# Mutating a minibinder against a Paraflavitalea DUF4259 domain-containing protein

The target was a DUF4259 domain-containing protein from Paraflavitalea.

Target sequence: MGTWGHRNFENDAALDFVNEVEDNGIDVIEDTIQRVANLPEEDYLEDDDSASVLAAIEFIAAAKGKQSEDFPESAEEWLGKTNPASLLSLDKAQLAKIIERVRNNSGLRDAWQEEGDEPTEWLAVLSDLENRVS

Starting minibinder: MSAREARRIRRRFAAFEAERDRFLAVYNQRIKPTGDKAAYRRWEEEFKQFRKRNLPARQQHRQLRQYLRRLRRRRQ

The predicted pose of the binder on its target:
């Protein structure tokens, strides 16, 4: 997966996810979250899927009026034309559990760990997202 | 999957990455500092189309990575 920063939209998988949401609608967000929530703990959560589910959760934060600084302008416009009710009803405990899985046991964590140092900036991004959807 | 096929997939992905980096350089050096929303929207649309055109190459590369990871896990 191509990345150019530590924020949740600074990678190819997240931007592909935005395009999919804009092309196919709000169900993409809910389906992505449910797919990861239903992924058995023994199965490997790939780095691309980790990035996609973080982007999905960022849409939920944006629906609450708490969008990240790097939330794409096109996604903001799309969200403004969309009824966000289904996003606001998602289980907060489930979202927190997914973020913790990405943080501790995922292909995205492994990719950051290969950089050698503790990925402090990335971990702070995850903590900030967790706070914004809580 | 053959070694020749894997090299082709990696080469196409490297070409994608090089062009993506040029898109990001244009954004960071010429668009972001200006705050020009019309220029940003044109760049954003071009970047979206570039990424869509290269989706097959990126999908092939993802499949190759997954295949090789699974082979390593079977040996362990």
């Amino acid at each position: 997966m191509g990345t150019w920063g530590h924020r949740n939209f600074e990678n190819d998988a997240a931007l592909d996810f935005v395009n999919e949401v804009e092309d196919n609608g709000i169900d993409v967000i809910e389906d992505t979250i449910q797919r990861v929530a239903n992924l058995p703990e023994e199965d490997y959560l790939e780095d691309d899927d980790s990035a996609s589910v973080l982007a999905a959760i960022e849409f939920i934060a944006a629906a609450k009026g708490k969008q990240s600084e790097d939330f794409p302008e096109s996604a903001e416009e799309w969200l403004g034309k969309t009824n966000p009710a289904s996003l606001l009803s998602l289980d907060k405990a489930q979202l927190a559990k997914i973020i913790e899985r990405v943080r501790n046991n995922s292909g995205l964590r492994d990719a950051w760990q290969e950089e050698g140092d503790e990925p402090t900036e990335w971990l702070a991004v995850l903590s900030d997202l967790e706070n914004r959807v809580s | 999957m053959s070694a020749r096929e894997a090299r082709r997939i990696r080469r196409r992905f490297a070409a994608f990455e090089a062009e993506r980096d040029r898109f990001l350089a244009v954004y960071n050096q010429r668009i972001k500092p200006t705050g020009d929303k019309a220029a940003y929207r044109r760049w954003e649309e071009e970047f979206k189309q570039f990424r869509k055109r290269n989706l097959p190459a990126r999908q092939q590369h993802r499949q190759l990575r997954q295949y090789l990871r699974r082979l390593r896990r079977r040996r362990q």

Every structure and binding outcome here was computed rather than measured.

## Round 1: arginine 20 to tryptophan

With arginine 20 mutated to tryptophan, the binder's predicted association with the target deteriorated sharply. Arg20, on the binder's first helix, had rested against the target's Trp4 and formed a salt bridge with its Asp12. The mutant could not be placed on the target with any confidence, perhaps because a broad, rigid ring did not fit where a flexible chain had lain. The starting design remained the incumbent, the best so far and the base for the next mutation.

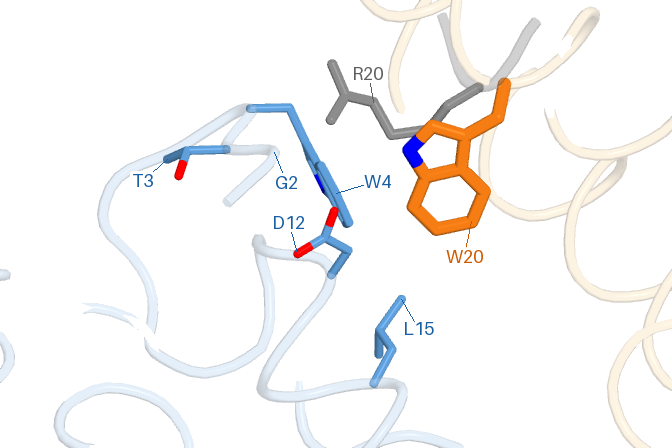
Arginine 20 to tryptophan, with the old side chain in gray, the new one in orange and the target's Gly2, Thr3, Trp4, Asp12 and Leu15 in blue. Here and below, any dashes link polar atoms that lie close in one sampled model; the text goes by what most predictions agree on, which may be fewer bonds.

## Round 2: glutamate 44 to lysine

Mutating glutamate 44 to lysine greatly lowered the binder's predicted affinity. Glu44, on the binder's second helix, had hydrogen-bonded to both the backbone and the side chain of the target's Ser74. With lysine, no reliable bound arrangement emerged. One possible cause was the added positive charge between the binder's own Arg41 and Lys48, though there were no new contacts to check this against. Glu44 stayed.

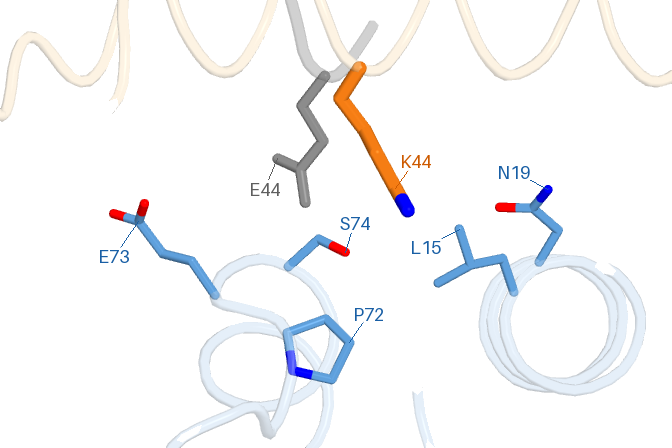
Glutamate 44 to lysine, with the target's Leu15, Asn19, Pro72, Glu73 and Ser74.

## Round 3: phenylalanine 16 to tyrosine

The computed effect of phenylalanine 16 to tyrosine was strongly favorable for binding. On the binder's first helix, Phe16 had leaned against the target's Asp12. Tyrosine kept that contact and added a hydrogen bond, and giving the carboxylate a hydroxyl partner probably explained the gain.

Other binder residues adjusted around the same aspartate: Arg58 came to lie against it, Arg20 lost its salt bridge, and Arg51 stopped packing against it while keeping its polar bonds. The Tyr16 design became the incumbent.

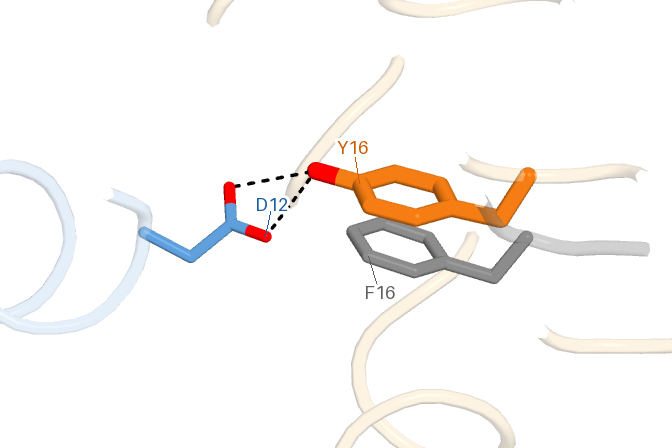
Phenylalanine 16 to tyrosine, beside the target's Asp12.

## Round 4: arginine 51 to lysine

Under the arginine 51 to lysine mutation, predicted binding was worse. From the binder's second helix, Arg51 had formed salt bridges with the target's Asp12 and Asp16, hydrogen-bonded to the Asp12 backbone and touched Leu15. Lysine kept only the bridge to Asp16, and contacts around the target's Glu73, Ser74 and Glu77 were reshuffled.

Charge alone was apparently insufficient, as lysine's amine cannot span several partners the way arginine's flat, branched tip can. The mutation was dropped.

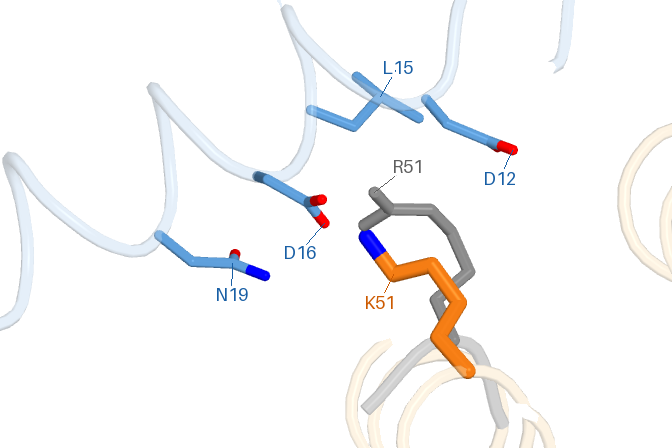
Arginine 51 to lysine, with the target's Asp12, Leu15, Asp16 and Asn19.

## Round 5: arginine 62 to phenylalanine

With arginine 62 to phenylalanine in place, the binder roughly matched the incumbent in predicted binding. Arg62, farther along the binder's second helix, had lain against the target's Asp48 and made salt bridges with it and Asp49. Phenylalanine kept only the packing. Those bridges seemed to be worth little overall, as often happens when water competes for charged groups. The incumbent was unchanged.

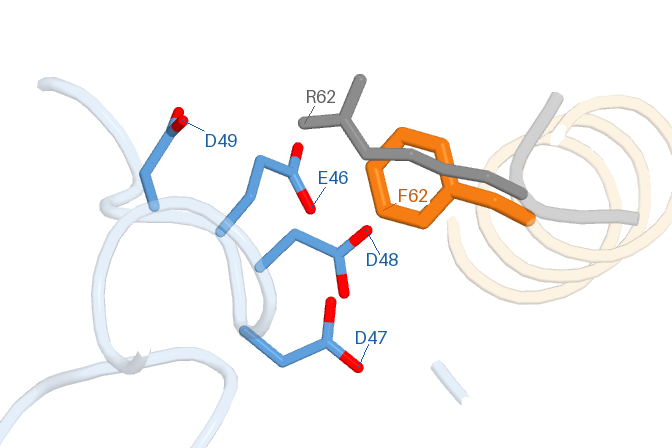
Arginine 62 to phenylalanine, with the target's Glu46, Asp47, Asp48 and Asp49.

## Round 6: arginine 73 to alanine

With arginine 73 mutated to alanine, the modelled association seemed to hold. Arg73, near the binder's C-terminus, had only grazed the target's Tyr44, and alanine made no lasting contact. There was probably little to lose, and the mutation was not carried forward.

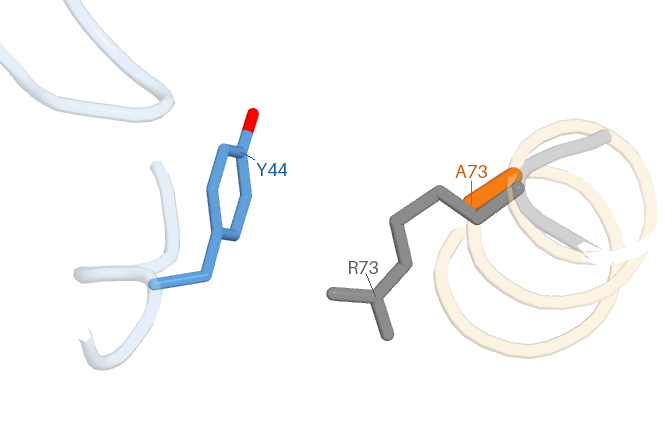
Arginine 73 to alanine, near the target's Tyr44.

## Round 7: phenylalanine 13 to leucine

Introducing phenylalanine 13 to leucine kept predicted affinity about where it was. Phe13, on the binder's first helix, had brushed the target's Met1 and Gly2, whereas leucine found no consistent partner. Elsewhere, the binder's Arg20 regained its bridge to the target's Asp12, and its Lys52 met the target's Asn19. The ring appeared dispensable, but with no overall gain, Phe13 stayed.

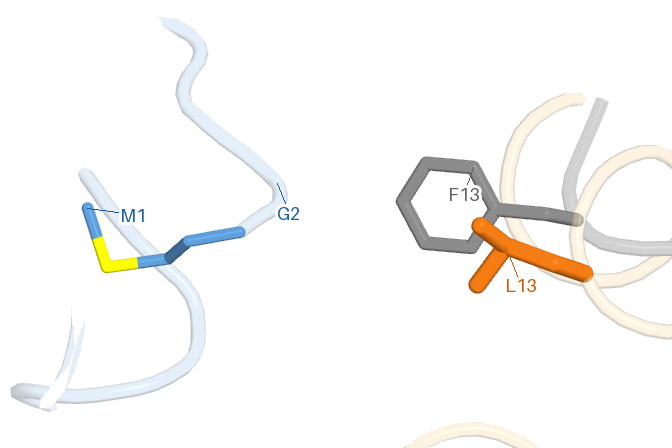
Phenylalanine 13 to leucine, near the target's Met1 and Gly2.

## Round 8: arginine 69 to tryptophan

The predicted effect of arginine 69 to tryptophan was neutral for binding. Late in the binder's second helix, Arg69 had rested on the target's Tyr44 and paired with its Glu46. Tryptophan preserved the tyrosine contact but gave up the salt bridge, while the binder's Lys37 and Glu44 picked up contacts with the target's Glu73. Either the changes balanced or the bridge mattered little. Arg69 was retained.

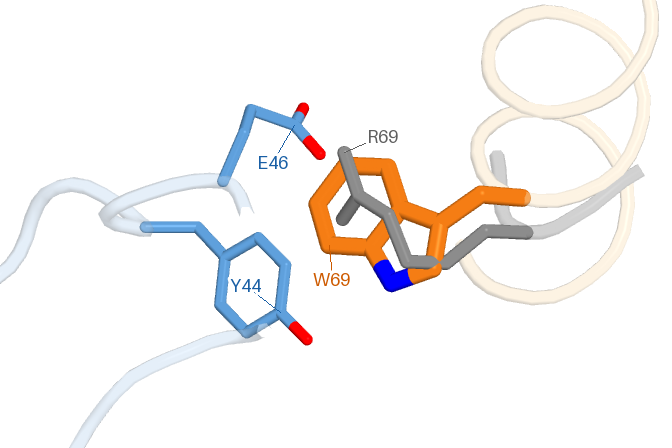
Arginine 69 to tryptophan, with the target's Tyr44 and Glu46.

## Round 9: glutamine 66 to glutamate

Under glutamine 66 to glutamate, computed binding was essentially unaffected. Gln66, on the binder's second helix, had sat against the target's Glu46. The similarly shaped glutamate did so too, bringing negative charges together, and the binder's Arg65 gained a contact with the target's Met1. Nearby binder arginines may have softened the repulsion. The incumbent stood.

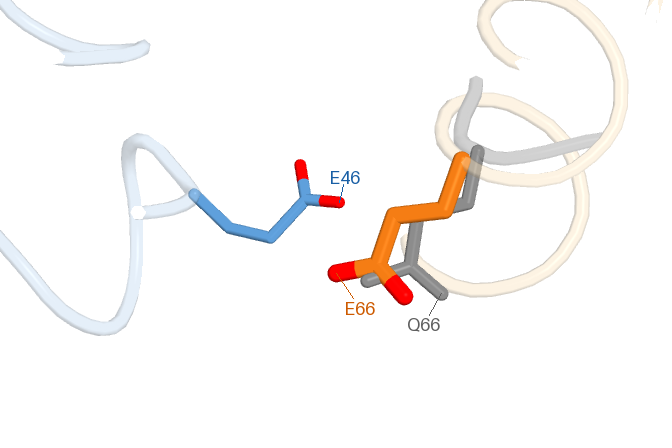
Glutamine 66 to glutamate, beside the target's Glu46.

## Round 10: leucine 24 to phenylalanine

With leucine 24 to phenylalanine in place, the binder was predicted to underperform the incumbent. Both side chains reached from the first helix to the target's Trp4, so the visible losses lay elsewhere. The binder's Tyr40 left the target's Glu73, its Arg41 lost the bridge to Glu77, and its Glu44 lost the bond to the Ser74 backbone. The larger ring may have nudged the binder away from that target helix. Leu24 stayed.

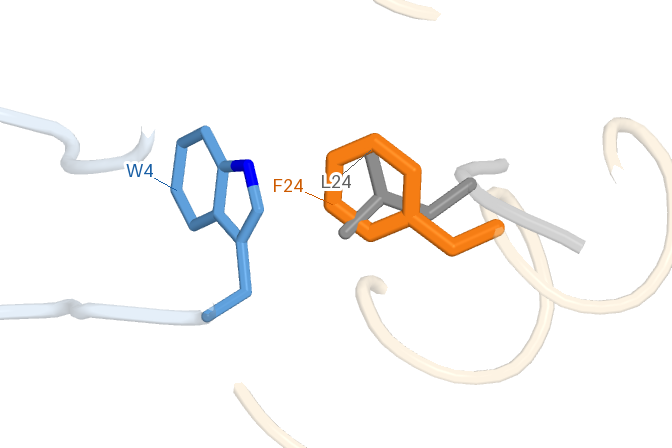
Leucine 24 to phenylalanine, beside the target's Trp4.

## Round 11: arginine 41 to lysine

With arginine 41 mutated to lysine, the predicted association held steady. Either residue, on the binder's second helix, formed a salt bridge with the target's Glu77. Unlike position 51, this site seemed content with a simple charge pair. The incumbent kept its arginine.

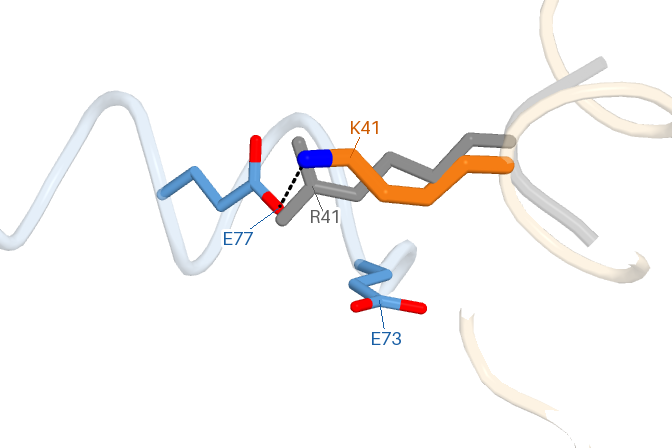
Arginine 41 to lysine, with the target's Glu73 and Glu77.

## Round 12: arginine 62 to glutamine

Introducing arginine 62 to glutamine raised the binder's predicted affinity. Glutamine gave up arginine's salt bridges to the target's Asp48 and Asp49 but still lay against Asp48. It also touched the target's Met1 and hydrogen-bonded to that residue's backbone and to Asp47. Farther off, the binder's Lys37 paired with the target's Glu73.

Phenylalanine had removed the same charge without benefit, so the gain probably came from the new bonds made by glutamine's shorter, polar side chain. Gln62 joined Tyr16 in the new incumbent.

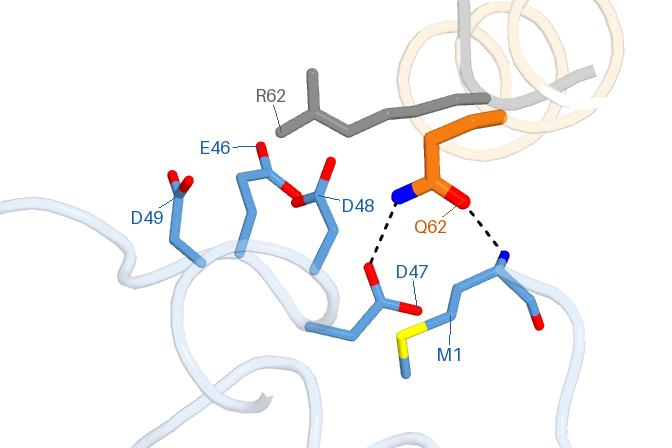
Arginine 62 to glutamine, with the target's Met1, Glu46, Asp47, Asp48 and Asp49.

## Round 13: leucine 55 to valine

The modelled effect of leucine 55 to valine was unfavorable for binding. Leu55, midway along the binder's second helix, had only skimmed the target's Asp16, and valine had no stable contact, so the contacts did not explain the decline. Valine branches close to the backbone and suits helices less well than leucine, which may have contributed. The mutation was set aside.

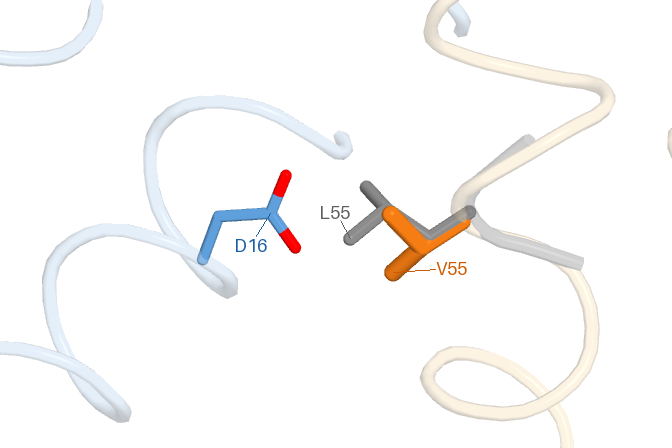
Leucine 55 to valine, near the target's Asp16.

## Round 14: glutamate 44 to phenylalanine

Under glutamate 44 to phenylalanine, predicted binding was about the same. The hydrogen bonds from the binder's Glu44 to the target's Ser74 vanished, leaving a ring in light contact with Pro72 and Ser74. The binder's Arg41 gained a bridge to the target's Glu73, while its Gln62 stopped packing against Met1.

Those hydrogen bonds therefore looked replaceable, at least in this incumbent, suggesting that lysine's earlier failure owed more to its charge than to their loss. Glu44 was kept.

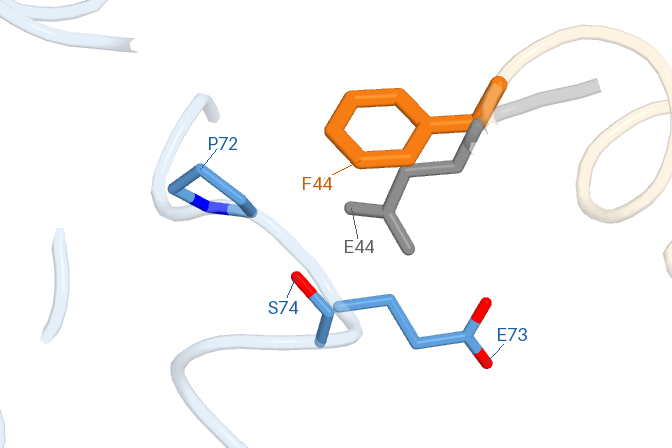
Glutamate 44 to phenylalanine, with the target's Pro72, Glu73 and Ser74.

## Round 15: tyrosine 40 to alanine

With tyrosine 40 to alanine in place, the binder outperformed the incumbent in predicted binding. Tyr40, early in the binder's second helix, had pressed against the target's Glu73, which alanine hardly reached. The binder's Glu44 now settled against the target's Pro72 and Glu73, giving up some contact with Ser74, and its Lys32 formed a salt bridge with the target's Glu69. Its Gln62 lost touch with the target's Asp48.

Removing the bulky ring plausibly let neighboring residues fit the target better. Ala40 was carried forward with Tyr16 and Gln62.

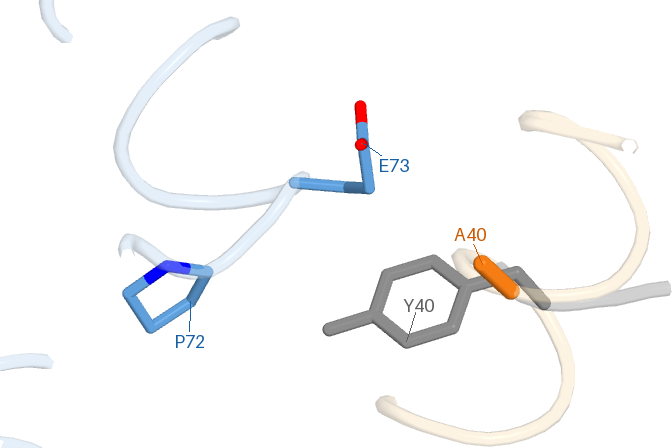
Tyrosine 40 to alanine, with the target's Pro72 and Glu73.

## Round 16: arginine 51 to histidine

With arginine 51 mutated to histidine, the computed association deteriorated. Histidine touched the target's Asp12 and Leu15 and hydrogen-bonded to Asp12, but lacked arginine's salt bridges to Asp12 and Asp16. The binder's Lys48 and Lys52 gained contacts, while its Lys32 and Lys37 lost their bridges. Shorter and mostly uncharged, histidine seemed, like lysine, to supply only part of what arginine offered. Arg51 stayed.

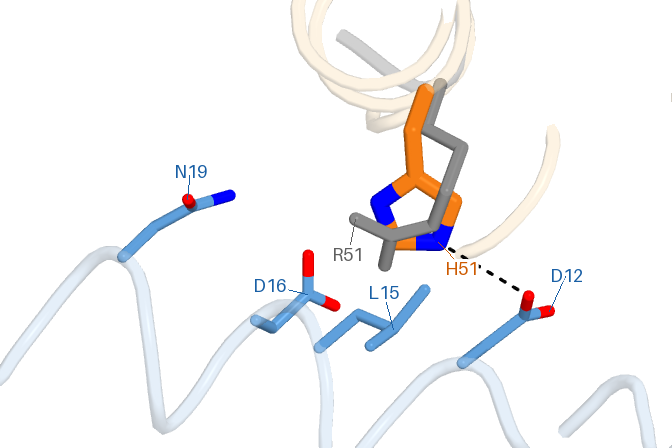
Arginine 51 to histidine, with the target's Asp12, Leu15, Asp16 and Asn19.

## The final design

The best design combined phenylalanine 16 to tyrosine, tyrosine 40 to alanine and arginine 62 to glutamine. It was predicted to bind far better than the starting design, with a confidently modelled interface.

Final minibinder: MSAREARRIRRRFAAYEAERDRFLAVYNQRIKPTGDKAAARRWEEEFKQFRKRNLPARQQHQQLRQYLRRLRRRRQ

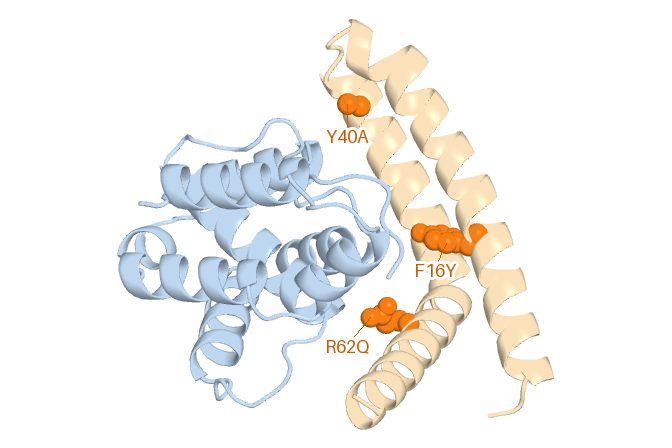
The whole final complex, with the target in pale blue, the binder in pale orange and the side chains that differ from the start as orange spheres.

## What this target wants from a binder

The predictions favored a binder that surrounded the target's helical Asp12 and Asp16 with hydrogen-bond donors and positive charge. That meant tyrosine at binder position 16 and arginine at 51, accompanied by the untested Arg58. Against the target's Trp4, they preferred arginine at binder position 20 and leucine at 24 to the aromatic rings tried there.

Although the target's surface was acidic, positive charge was not always preferred. At binder position 62, the predictions favored a neutral glutamine linking the target's Met1 and Asp47. Facing the target's Pro72 to Glu77 stretch, they favored a small alanine at binder position 40 and accepted arginine or lysine at 41 and glutamate or phenylalanine at 44. Binder positions 13, 66, 69 and 73 each tolerated the substitution tried.

The binder changes to avoid, by these predictions, were above all tryptophan at 20 and lysine at 44, followed by phenylalanine at 24, lysine or histidine at 51, and valine at 55.